Student: The target is a thioesterase domain-containing protein: MSTNASAERSETFTWMDPAIALEQLPRLSGLDYFSGLRDGSIPPPPIASLMNFDLVDAKYGHVEFQCSPGEAHYNPLGMVHGGLACTLLDTVLGCAAHTTLEAGVGYTSIDLAVRYLRPITLRTGALRAEGSVVKAGPRVVFTEGRLSTASGELLATATSTLLIFTHQQSGPTT

The starting minibinder is: PSQALRDFLVAVQDLIDKYGGQPDKIPHVIDLMIAAAGKYGVELTPQLLEDTKRRIRDEIIRFAQ

Here is the predicted structure of the unmutated complex.
Amino acid sequence: MSTNASAERSETFTWMDPAIALEQLPRLSGLDYFSGLRDGSIPPPPIASLMNFDLVDAKYGHVEFQCSPGEAHYNPLGMVHGGLACTLLDTVLGCAAHTTLEAGVGYTSIDLAVRYLRPITLRTGALRAEGSVVKAGPRVVFTEGRLSTASGELLATATSTLLIFTHQQSGPTT
Amino acid sequence: PSQALRDFLVAVQDLIDKYGGQPDKIPHVIDLMIAAAGKYGVELTPQLLEDTKRRIRDEIIRFAQ
């Protein structure tokens, strides 16, 4: 009785067991992993369902994702939470580095810097996020990215530093 | 030296190569070096930490000359 049906919103999220993709990753180059995401042979990570984003394109050193924010992503001020943009940019920057890696090579971010240039609301519509490798050393990859509207209007920029290690290094603690 | 230490020192060189000639970035590079040590599982003893900070500062400044 206390809830108004027009006032309450709900959504249902589903995702595949993350272990399915995790078990396959050591045998896949980065580009093969993204090919599997595109053709559906590899399930996306659960965060993609929660944040409503998916892969548009991947090539060596560059990825593009799209995202359709919803009301459940609002901050207290009625705008799309800056954390959604941050999650999306972290994703495309890590993925850009990942596209350059052979099977059995891992990576992890050691920073992410985001500059917000314009507010995002549901009126903004669909978002495009792009990540690119700027420089790839033997152990450190430097990336940059941008978040824009579907028409190309810039919303945010980011940089990230990724650390690269071999299968042996990525596994010593478990 | 261990493989982890070798990989860490290569990462330090990658950081120096990227930021060489940018002395205003030295505090940022030191933060990244510390993060890299943590991720590789390299213990930053006081001696290793200070030696690596000195190398970062010296090499980045040398690029500026």

Tutor: Every structure and effect described here comes from computational prediction, not measurement.

Student: Following Q3N+D14Y, how does the binder compare with the starting design?

Tutor: In binder helix 1, Q3 has no steady contact, while D14 rests against target G137 and V140 and hydrogen-bonds to the backbone of R139 and V140. The variant is predicted to bind far worse, so the start remains our template, the design we build on. No reliable pose emerges. Losing those hydrogen bonds is a plausible cause, though the two mutations aren't separated.

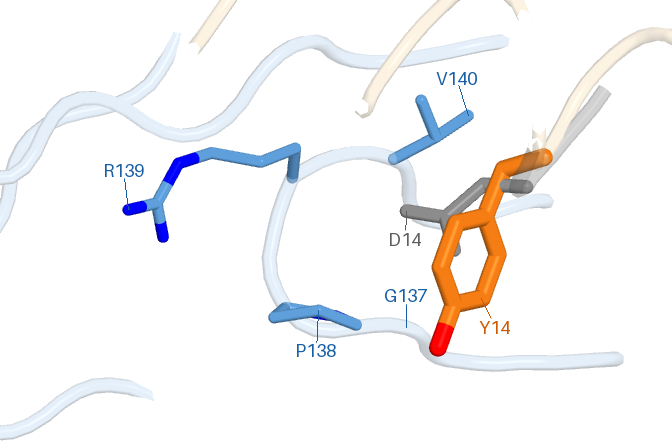
D14Y beside target G137 to V140, with the old side chain gray, the new one orange and target residues blue. Only one of the repeated predictions is pictured each time, with dashes for its possible hydrogen bonds; only those that persist from model to model count as bonds in the text.

Student: If D14E+Y40M went in, would the complex be more or less stable?

Tutor: D14 holds that target loop; Y40, in helix 2, touches target L163 and F165 and hydrogen-bonds to the I164 backbone. The complex is predicted to be more stable, and this becomes the template. E14 keeps both backbone bonds and adds packing with P138 and R139, while M40 retains only L163. Glutamate's reach may help, but neither mutation can take sole credit.

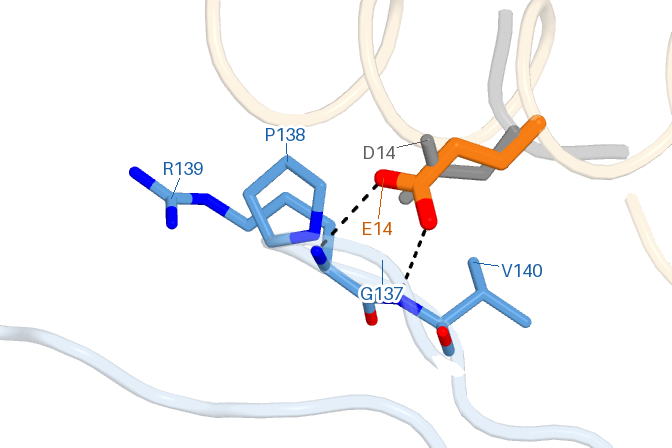
D14E beside target G137, P138, R139 and V140.

Student: Explain what K18F does to binding.

Tutor: K18, in helix 1, touches target F142 in the template. The mutation enhances predicted binding and is carried forward. F18 meets target V134, K135 and F142, suggesting that a broad nonpolar ring covers this strand surface better than a flexible, charged chain.

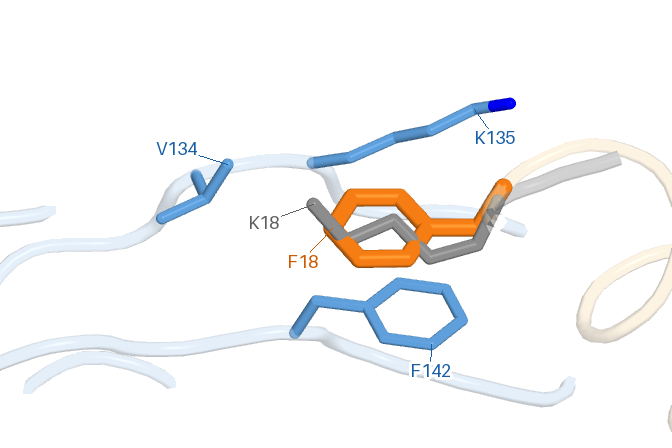
K18F beside target V134, K135 and F142.

Student: For D31E, which way does binding move, if at all?

Tutor: D31, in helix 2, makes no lasting target contact. Predicted binding stays about level, and the template stands. E31 makes none either, so the extra length probably has nothing to act on.

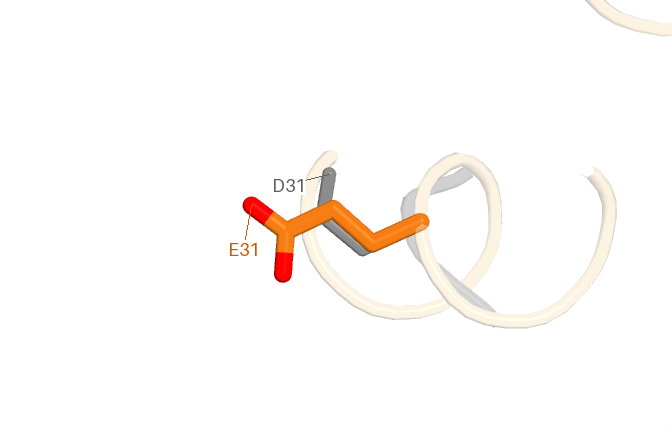
D31E, with no target residue near enough to show.

Student: Tell me if E14M+K39E compromises binding.

Tutor: E14 grips the target loop, and K39, in helix 2, lies against target T108 and L163. Yes, predicted binding is severely compromised, so neither is kept. M14 still touches the loop but loses the backbone bonds, while E39 keeps lysine's contacts. The missing bonds are a likely cause, though the charge reversal may contribute.

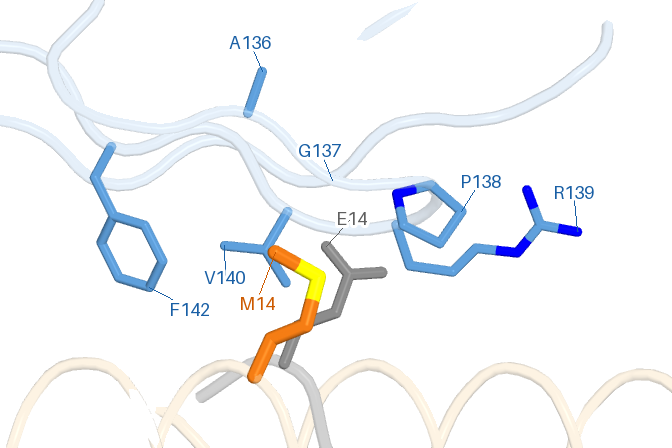
E14M beside target A136 to V140 and F142.

Student: Following F18V, how does binding compare with the template's?

Tutor: F18 spans target V134, K135 and F142. The variant is predicted to bind worse and is set aside. V18 misses V134, and binder L32 loses target T161. Valine seems too short to cover the patch.

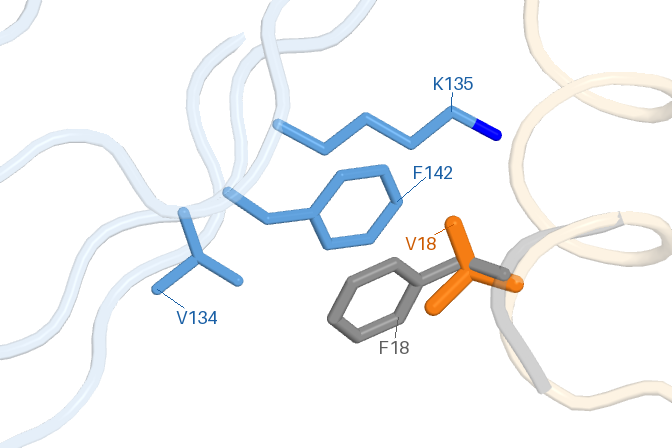
F18V beside target V134, K135 and F142.

Student: Would E14D+F18Y make the complex more or less stable?

Tutor: E14 contacts target G137 through V140, and F18 covers the neighboring strands. Modelled stability is about equal, so the template stays. D14 packs less widely but keeps both backbone bonds, Y18 keeps the ring's contacts, and binder V10 regains target P138. Both mutations appear to preserve the essential chemistry.

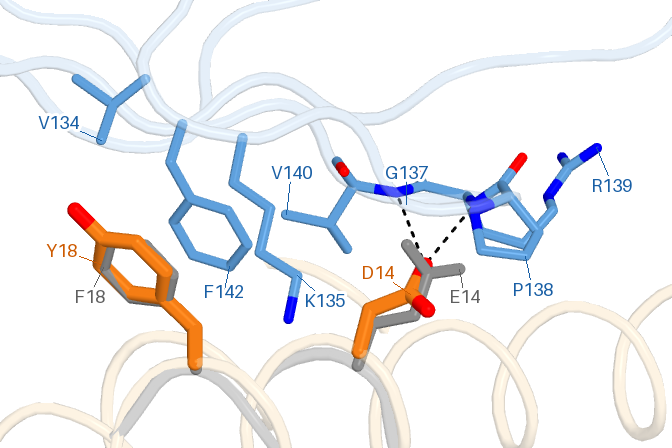
E14D+F18Y beside target V134, K135, G137 to V140 and F142.

Student: What does L32K+M40R do to binding?

Tutor: L32, in helix 2, sits against target I110, D111 and T161; M40 touches L163. The pair impairs predicted binding and is dropped. K32 forms a salt bridge with D111 and a hydrogen bond with T161, but binder H28 loses its bond to D111. R40 reaches target F165 and the I164 backbone, yet lies near the positive R139. Repulsion and the cost of burying charges may outweigh the new bonds.

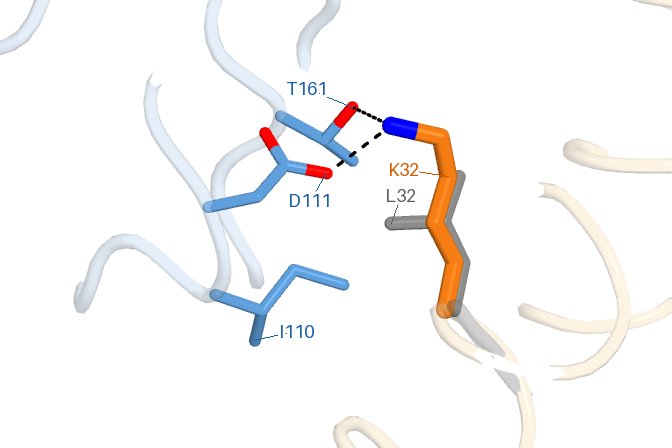
L32K beside target I110, D111 and T161.

Student: For F18T, what is the direction of any change?

Tutor: This step replaces the ring lying on target V134, K135 and F142. Predicted binding goes down, so F18 stays. T18 touches F142 and hydrogen-bonds to K135 but misses V134. Elsewhere, binder K39 gains target I110 and H28 loses its bond to target D111. A small polar group apparently cannot replace the ring's coverage.

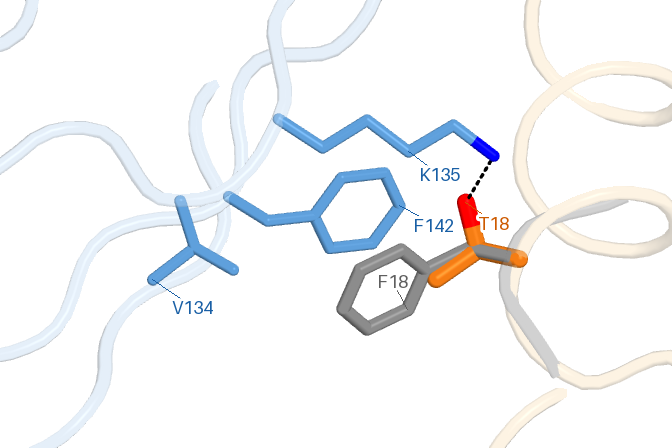
F18T beside target V134, K135 and F142.

Student: Does A35V compromise binding?

Tutor: A35, in helix 2, touches target I110. No, predicted binding is essentially intact, though the template keeps alanine. V35 meets the same residue while binder L32 loses target T161, so the added bulk seems tolerated without benefit.

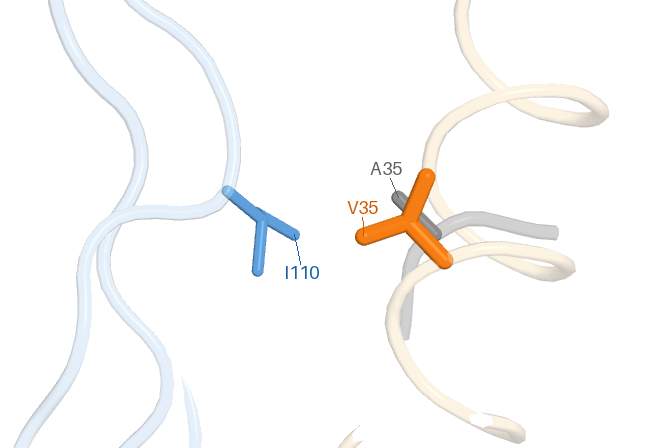
A35V beside target I110.

Student: Following F18I+K39R, how does the binder compare with the template?

Tutor: F18 covers target V134, K135 and F142; K39 meets T108 and L163. It is predicted to bind far worse, and both mutations are discarded. R39 gains hydrogen bonds to target T108 and the S109 backbone, plus contact with I110. However, I18 keeps only F142, and binder L15 shifts from target F142 to V140. Losing the ring fits the earlier declines, although arginine may share the blame.

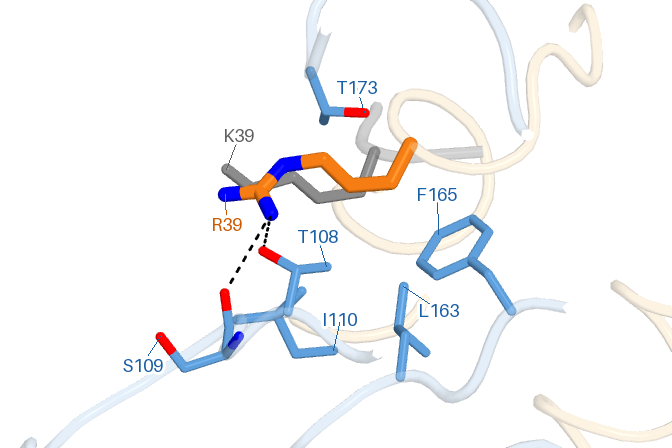
K39R beside target T108, S109, I110, L163 and F165.

Student: If L15Y went in, would the complex be more or less stable?

Tutor: L15, in helix 1, leans on target F142. The complex is predicted to be much less stable, so leucine stays. Y15 touches both V140 and F142, while binder K39 gains target I110 and L32 loses target T161. These contacts don't explain so large a drop; perhaps the bigger, more polar side chain fits poorly here.

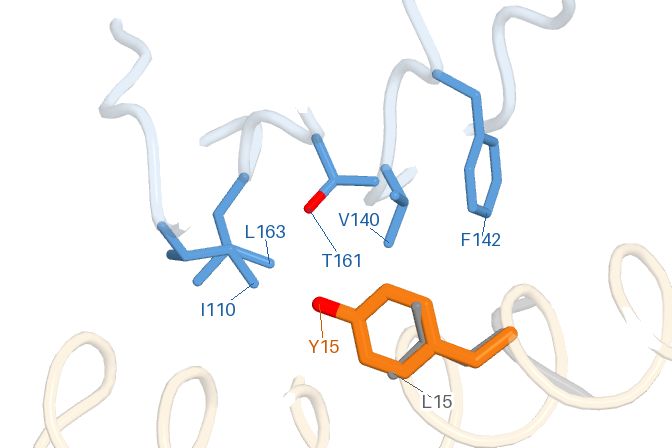
L15Y among target I110, V140, F142, T161 and L163.

Student: Explain what E14Q does.

Tutor: E14 hydrogen-bonds to the backbone of target R139 and V140. The mutation leaves predicted binding about unchanged and isn't adopted. Q14 keeps both bonds despite less packing on R139, which suggests that hydrogen bonding matters more here than negative charge.

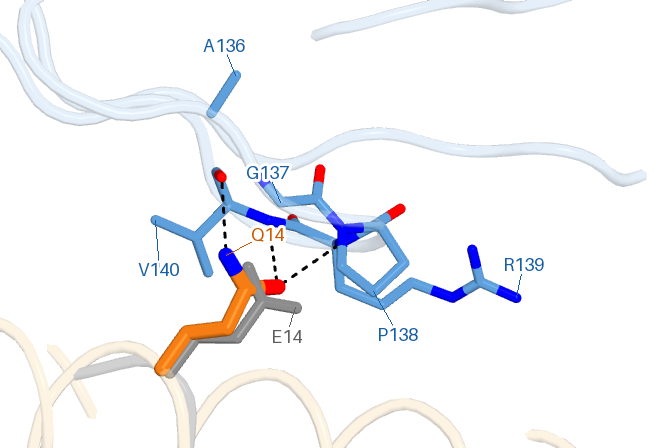
E14Q beside target A136 to V140.

Student: Which way, if any, does H28F move binding?

Tutor: H28, in helix 2, hydrogen-bonds to target D111. There is no clear predicted shift, and the template holds. F28 rests against D111 instead, so either the bond contributes little or the packing compensates.

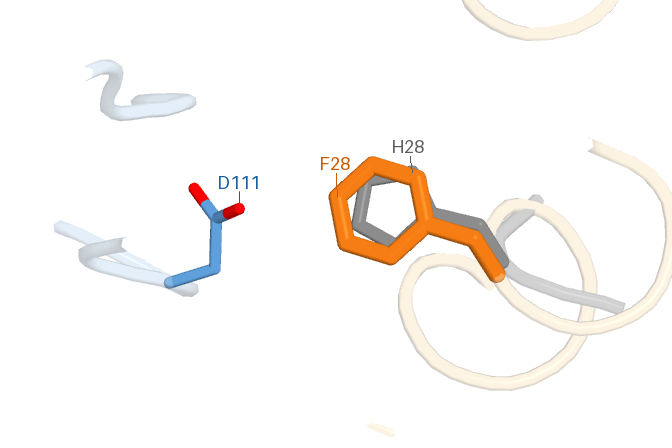
H28F beside target D111.

Student: Tell me if Y19M compromises binding.

Tutor: Y19, in helix 1, only grazes target F142. Yes, predicted binding suffers, so tyrosine stays. M19 has no stable target contact. Losing such a faint touch hardly explains the result; the ring might also support the binder's own shape.

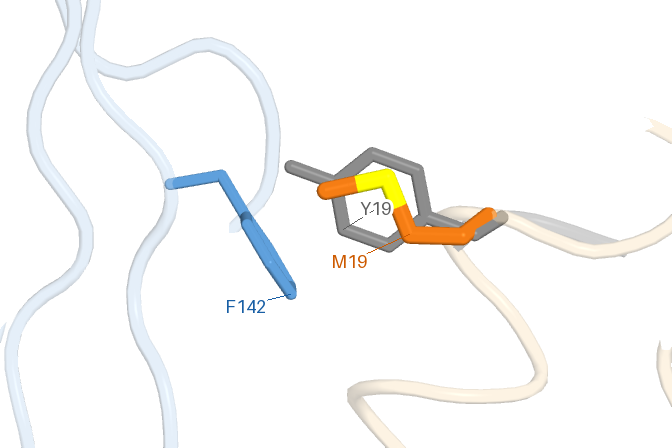
Y19M near target F142.

Student: Following E14F+M40F, how does binding compare with the template's?

Tutor: E14 bonds to the target loop's backbone, and M40 touches target L163. Predicted binding is far worse, and the template is unchanged. F14 lies along target K135 to G137 and V140 without hydrogen bonds, F40 meets R139, L163 and F165, and binder L15 loses target F142. The added packing probably cannot replace the backbone bonds, though neither mutation is isolated.

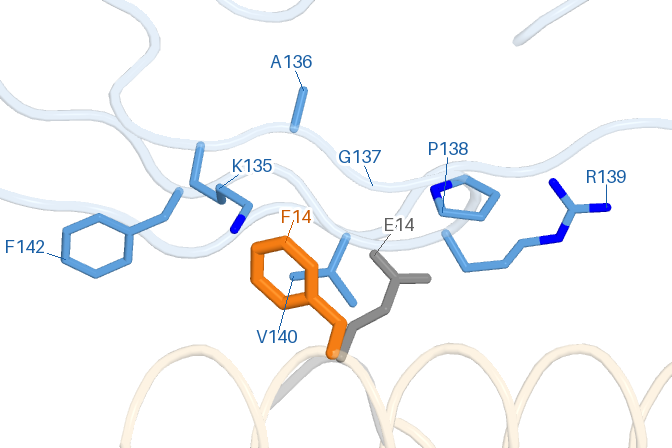
E14F beside target K135 to V140 and F142.

Student: Would M40Y+F63R make the complex more or less stable?

Tutor: M40 touches only target L163, and F63, in helix 3, has no steady target contact. The prediction is a more stable complex, making this the template. Y40 recovers target F165 and the I164 backbone bond, binder K39 regains target I110, and R63 makes no steady contact. Tyrosine offers the visible explanation, but an indirect effect of R63 remains possible.

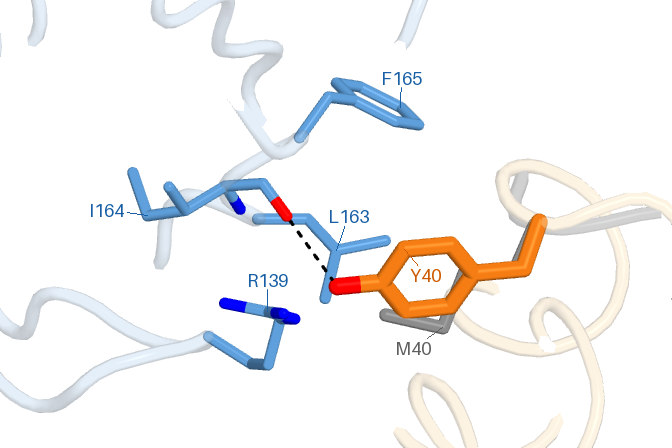
M40Y beside target R139, L163, I164 and F165.

Student: Which design comes out best overall?

Tutor: The one carrying D14E+K18F+F63R, with position 40 back at its original tyrosine. It is predicted to bind far better than the start, with a confidently modelled interface.

Its sequence is: PSQALRDFLVAVQELIDFYGGQPDKIPHVIDLMIAAAGKYGVELTPQLLEDTKRRIRDEIIRRAQ

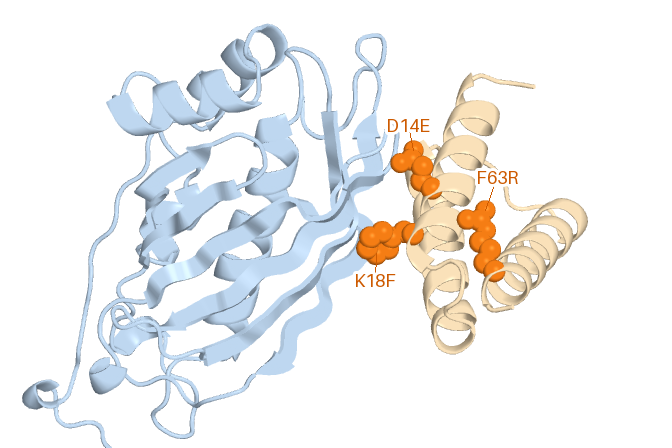
The final complex, with the target pale blue, the binder pale orange and side chains that differ from the start as orange spheres.

Student: What does this target want from a binder?

Tutor: On helix 1, the predictions favor a hydrogen-bond acceptor at position 14 that fits the backbone of target R139 and V140: glutamate, glutamine or, apparently, aspartate. They favor an aromatic ring at 18 over target V134, K135 and F142, with leucine kept at 15 and tyrosine at 19. Binder D7 forms a salt bridge with target R139 and V10 rests against it, though no step tests either.

On helix 2, the favored design sets L32, A35, A36 and K39 against the target strands around I110 and L163, while Y40 combines packing with a backbone bond. Positions 28, 31 and 35 tolerate the mutations tried.

The predictions argue against small or branched replacements for the ring at 18, and against tyrosine at 15. Less certainly, because those mutations come in pairs, they also disfavor hydrophobic or aromatic residues at 14 and positive charges at 32 and 40 together.